# Designing a minibinder against the repressor Rex

The target is the redox-sensing transcriptional repressor Rex from Clostridia.

Target sequence: MREQALPVREISRQALYRLPFYLSYLKKAEADGVLYISAPKVAADLDLNEVQVRKDIAKVSSCAGKPKIGYETAKLIKDLEKFLGYDNTTDAVVVGVGSLGSSLLHYDGFSECGFRIVAGFDAVNYDEEPFKKEKPVFPMRKLGELCERLKVHMAVIAVPADSAQDVCDELVKSGILAILNFTPVHLTAGPGILIQNMNIASALAVLSSHIRKELL

Starting binder: SPKTPEEREYLMLAQEAIDLLEELFRRAKNADQVMDVINFVFQLEQAIADKDIQLLRNIIKQVRERLAQ

Predicted complex (target, then binder):
Amino acid sequence: MREQALPVREISRQALYRLPFYLSYLKKAEADGVLYISAPKVAADLDLNEVQVRKDIAKVSSCAGKPKIGYETAKLIKDLEKFLGYDNTTDAVVVGVGSLGSSLLHYDGFSECGFRIVAGFDAVNYDEEPFKKEKPVFPMRKLGELCERLKVHMAVIAVPADSAQDVCDELVKSGILAILNFTPVHLTAGPGILIQNMNIASALAVLSSHIRKELL
Amino acid sequence: SPKTPEEREYLMLAQEAIDLLEELFRRAKNADQVMDVINFVFQLEQAIADKDIQLLRNIIKQVRERLAQ
């Protein structure tokens, strides 16, 4: 008897990161002509826990799956896209275009998360002729001006640790409202600014500390 | 205080998953691989929050397969 899709606020951050993998898988399955797909099949092909996949799909699907047949692939794709907000792509920039930042600048998978990176900024690794490039890298001094011109409100920070807070502060002054932080620094900003930790080492350190405390 | 066998298994698997993901991250060379590790870390956070031994085993299995490549 469920009438409405679950609101975005009712899904965990962790589930949000799993959903794009389901979407990529389902799009491939649809391209291969698969009309109906089951949670066990998704779990088996992605090498994921079947119970978790069932829970995730149940949270996003507008319709229950058919017994023994599963979910209509095309409809499940649409339900996932709507839940993830992919019908509205948001432009973003990356600051810090070293090895990781360059990879992030050219990473196409962000579009499945509802945004695309349209430009980069770096103190050293910037383009001499940026307007000839699909994904230009500008010098840092242009950050405020170009964020305003590009009307971007989302940014990825991949600068060295000792520059991270200063870059964060400049991004906020430039109208950025959401930051994906790939640096190891705990960034701070005023109210209304979302900062999401994307640094793997710091996340694992927190988990390790928790587990060590539980061990005695 | 002594822990049950199930609690000991959970803690051992959680620590193993952490160690394996640290290694997988150390080997990551591009954004696809970094995002793959990020997604495993979010699954691990869920598994630890729920003390979900089955999810821990699946994470460990998948990360070991990635490391074997």

All structures and binding effects described here are computed, and none has been measured.

## Helix 1 and the outer positions

The L11K/Q46K mutant is predicted to bind far less avidly than the starting design, which remains the running best. Binder L11, in helix 1, lies against target I211, E214 and L215, while Q46, in helix 2, makes no lasting contact. The mutant cannot be placed reliably on Rex. A charge in leucine's largely nonpolar niche is the likelier cause, though neither substitution is tested alone.

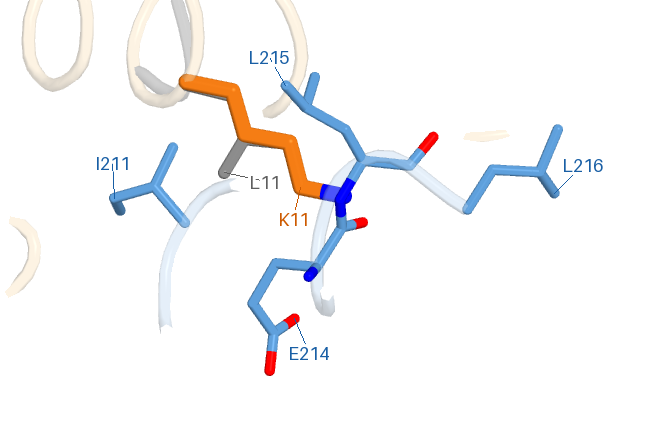
L11K laid onto the earlier pose beside target I211, E214 and L215, with the old side chain gray, the new one orange and target residues blue. Throughout, dashed lines are the polar contacts of just the one model drawn; only those that persist from model to model count as bonds in the text.

E22D/L55F seems to leave predicted affinity intact, and is set aside. Shortening binder residue 22 leaves it only grazing target L204. In helix 3, F55 reaches target R18 and F21, where leucine had no steady partner, and binder F42 picks up target Q196. These gains may offset the loss or simply matter little.

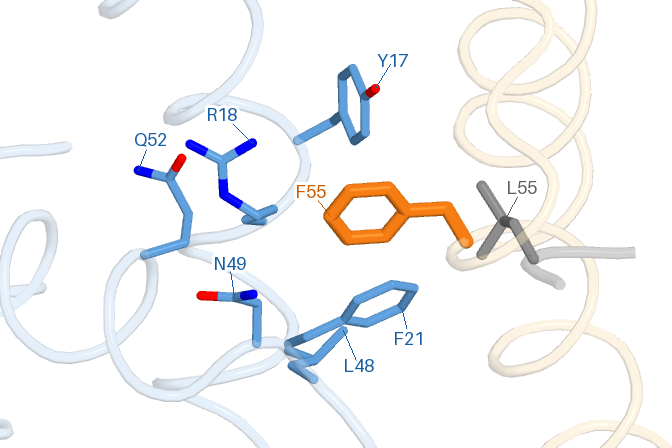
L55F near target R18 and F21.

V34M/N58I probably makes little difference to computed binding, and is not kept. Binder V34 only brushes target L100 and I200, whereas the longer methionine rests on I200. In helix 3, I58 finds target F21, L46 and L48, which asparagine did not engage, and binder F25 adds target A201. Extra nonpolar contact evidently does not guarantee a gain.

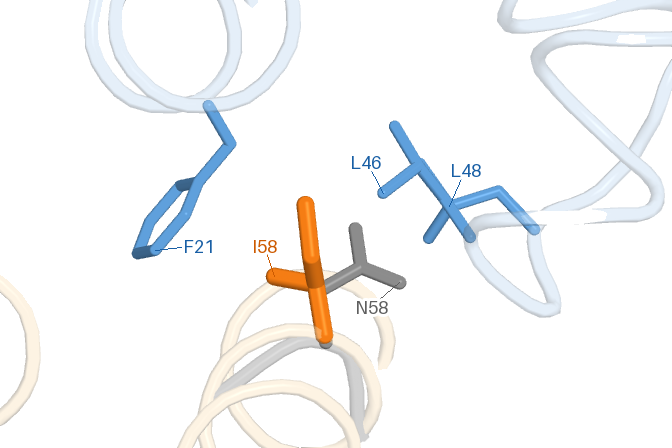
N58I near target F21, L46 and L48, with the old binder laid onto the new pose.

The I18W/A31T mutant is expected to bind much less avidly than the running best, and is dropped. Binder I18 sits against target L207 and S208, and A31, in helix 2, nestles against target S103, L104 and Y107. With both enlarged, the model finds no dependable arrangement. Crowding at either site could be responsible.

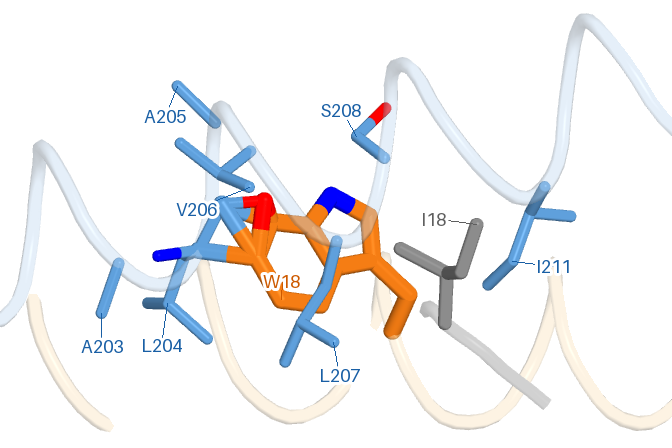
I18W among target L204, L207, S208 and I211.

F25H seems to enhance predicted affinity, and the mutant becomes the running best. Both rings lie against target I200 from binder helix 1, so the contacts do not explain the gain. Histidine's smaller, more polar ring may suit a partly exposed position.

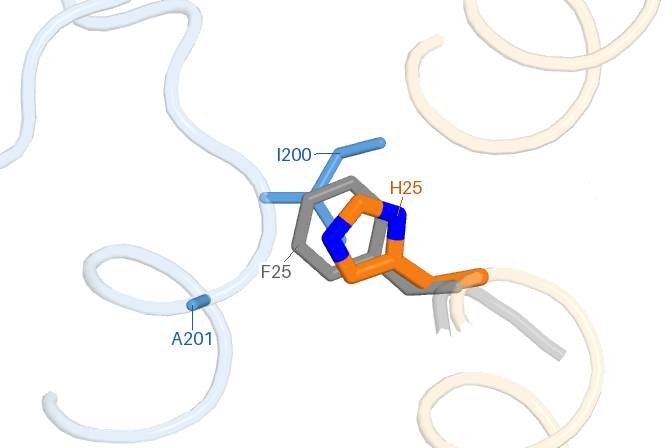
F25H beside target I200 and A201.

## Helix 2 and its target partners

D32K probably improves computed binding, and is carried forward with H25. Binder residue 32 touches target Y107 before and after, while nearby binder M35 gains target M198. Lysine reverses the charge and offers a longer aliphatic stem, either of which might suit the tyrosine's surroundings. No new salt bridge appears.

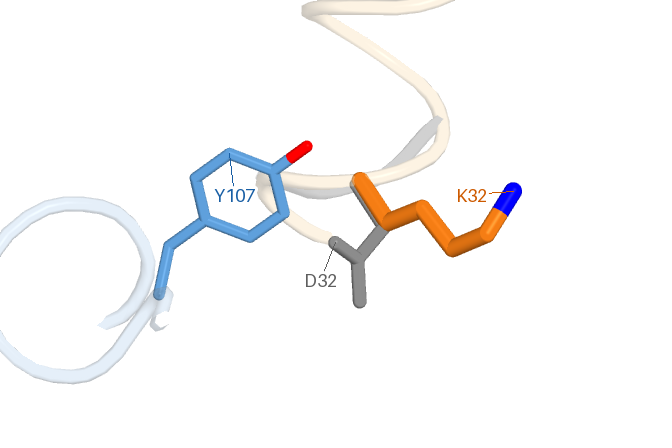
D32K beside target Y107, with the old binder laid onto the new pose.

The E45S mutant is predicted to bind far less avidly than the running best, and is discarded. In the running best, binder E45 forms a salt bridge with target R13 and leans on target L207. Serine lacks both the charge and the reach, and the mutant has no trustworthy placement. This single substitution points to glutamate as an anchor.

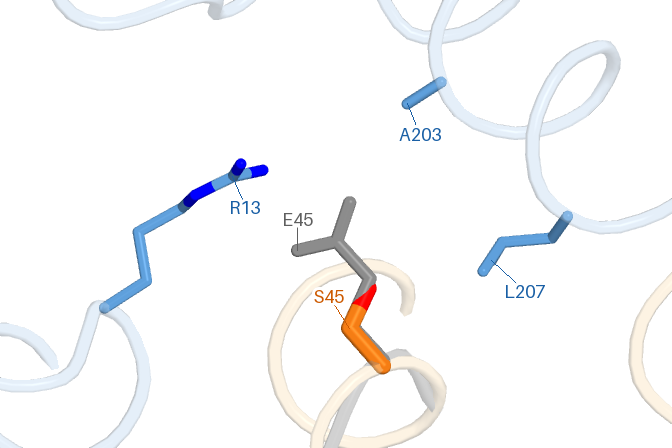
E45S laid onto the earlier pose near target R13, A203 and L207.

E45W/I48F seems to diminish predicted affinity sharply, so the running best stands. Tryptophan cannot replace the ionic bond from binder E45 to target R13, and phenylalanine puts a broad ring where binder I48 fits against target L207 and I211. Again the binding mode is uncertain. Losing glutamate could suffice, so the effect of F48 remains unknown.

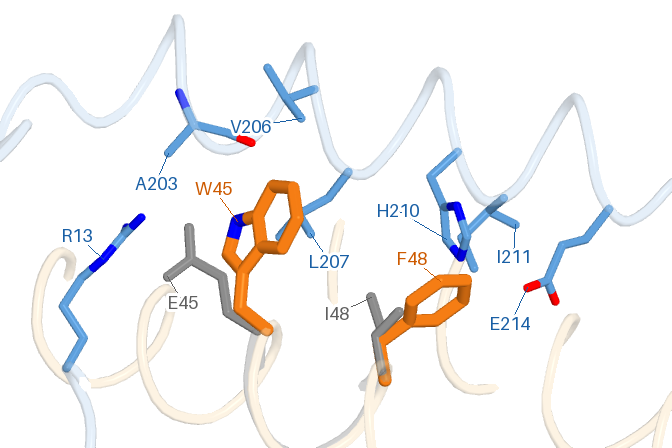
E45W/I48F laid onto the earlier pose near target R13, L207 and I211.

## The surface around target I200 and L204

E22W/V41I probably improves computed binding, and both substitutions join the running best. Binder E22 and V41 each touch target L204. Tryptophan extends that contact to target A201, and isoleucine extends it to target I200 and A203. The backbone of binder A31 also gains a hydrogen bond to target S103, while binder I48 slips off target L207. Fuller coverage of this nonpolar surface is a plausible explanation, but the trial cannot divide the credit.

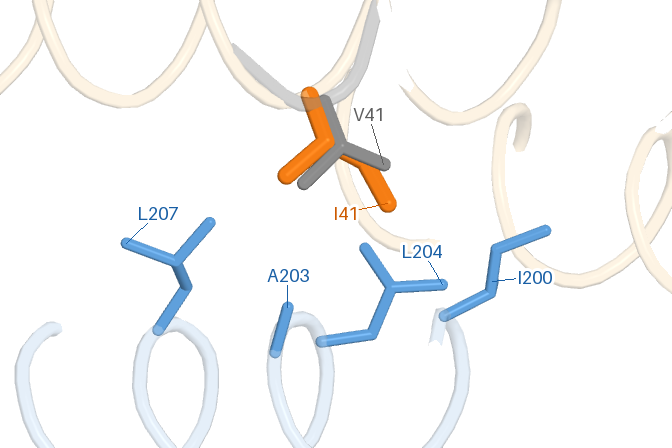
V41I among target I200, A203, L204 and L207.

The L21F mutant is expected to bind less avidly than the running best, and is not kept. Either side chain meets target L204 from helix 1. Elsewhere, binder I48 regains target L207, but binder L11 loses target E214 and binder I38 loses target F182. The rigid ring may shift the binder enough to loosen distant contacts.

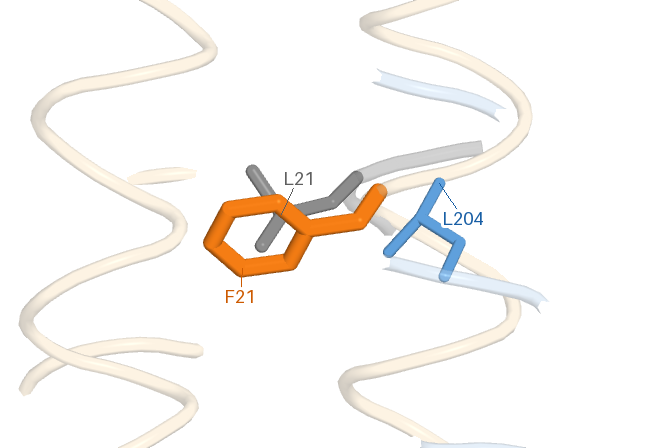
L21F against target L204.

S1L/W22L seems to diminish predicted affinity greatly, and is dropped. Binder residue 1, in the terminal loop, has no stable partner in either form. L22 keeps target L204 but gives up target A201, while binder I48 recovers target L207. Losing tryptophan's broad face is the likelier cause, although an effect of S1L cannot be excluded.

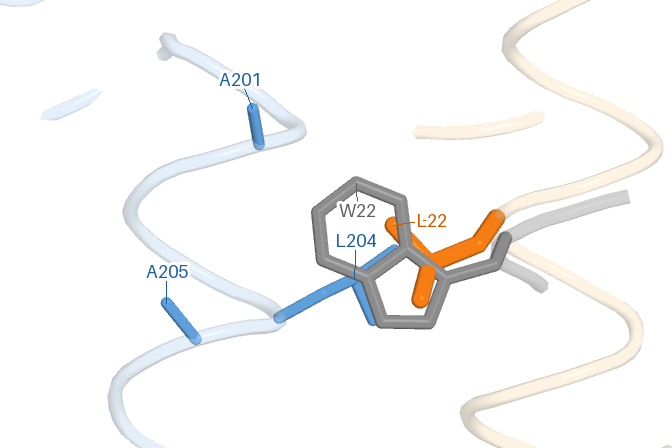
W22L near target A201, L204 and A205.

I38F probably impairs computed binding, so isoleucine stays. From helix 2, binder I38 contacts target F182, M198 and I200. Phenylalanine retains M198 and I200 but trades F182 for the polar N199. This hollow appears to suit a compact, branched side chain better than a flat ring.

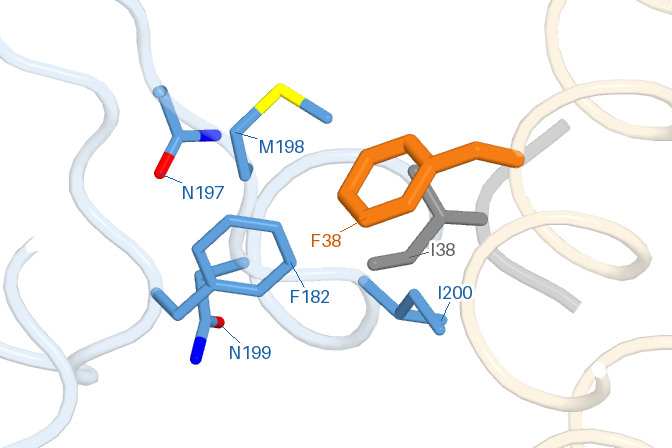
I38F among target F182, M198, N199 and I200.

## Along the target helix and beside Y107

The I18L/K32A mutant is predicted to bind less avidly than the running best, and is set aside. Binder residue 18 still meets target L207, S208 and I211, and binder residue 32 still meets target Y107. The unchanged partners leave the loss unexplained. Removing lysine would fit the earlier gain from D32K, but leucine's different branching may also contribute.

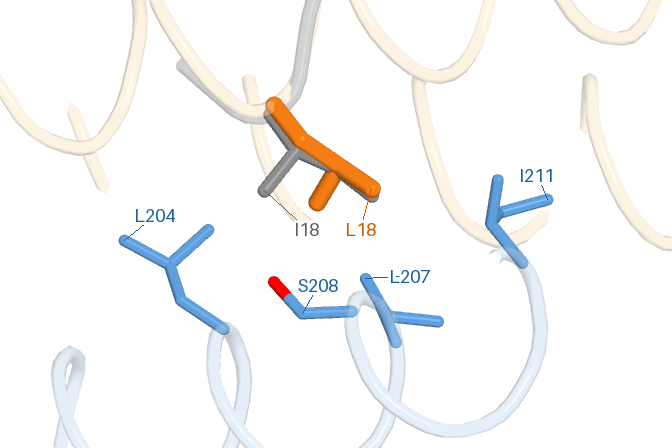
I18L beside target L207, S208 and I211.

V37I/I41V seems to leave predicted affinity about the same, and is not adopted. Binder residue 37 stays on target I200, while V41 keeps target L204 and releases I200 and A203. Binder F42 and I48 gain target Q196 and L207, respectively. Either I37 compensates for the smaller neighbor, or W22 supplied most of the earlier E22W/V41I gain.

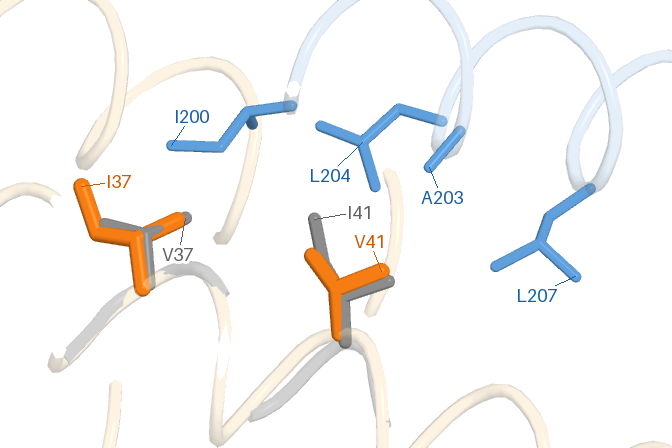
V37I/I41V near target I200, A203 and L204.

Y10R probably makes no real difference to computed binding, so the running best is unchanged. Binder Y10, in helix 1, only skims target I211, and arginine has no persistent partner. Binder K3 gains a salt bridge with target E214, while binder I48 loses target I211. Position 10 appears peripheral.

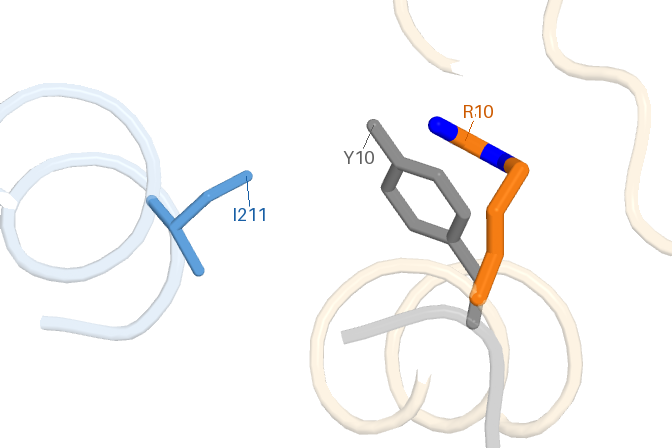
Y10R near target I211.

## The interface as a whole

The best design carries E22W/F25H/D32K/V41I. It is predicted to bind far better than the starting design, and its interface is modelled with confidence.

Final binder: SPKTPEEREYLMLAQEAIDLLWELHRRAKNAKQVMDVINFIFQLEQAIADKDIQLLRNIIKQVRERLAQ

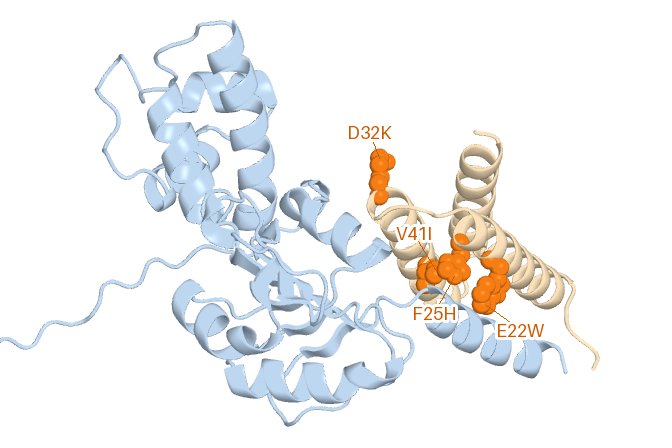
The final complex, with the target pale blue, the binder pale orange and the side chains that differ from the start as orange spheres.

The predictions favor a closely fitted, mostly nonpolar face along the target helix from I200 to L215. On the binder, this means aliphatic side chains at L11, I18, L21 and I48, with I38 fitted against target F182, M198 and I200. Binder positions 37 and 41 accept valine or isoleucine in the combinations tried. A broad ring appears useful at position 22, over target A201 and L204, and histidine is preferred to phenylalanine at 25.

Around target Y107, the favored binder has a small A31, a lysine at 32 and M35. It also keeps E45, which rests on target L207 and can pair with target R13, although that salt bridge is absent from the final model.

The predictions argue against replacing binder E45 or putting phenylalanine at 21 or 38. Paired substitutions also caution, less conclusively, against charge at 11, extra bulk at 18 or 31, and trimming W22. New contacts from helix 3 bring no clear predicted benefit.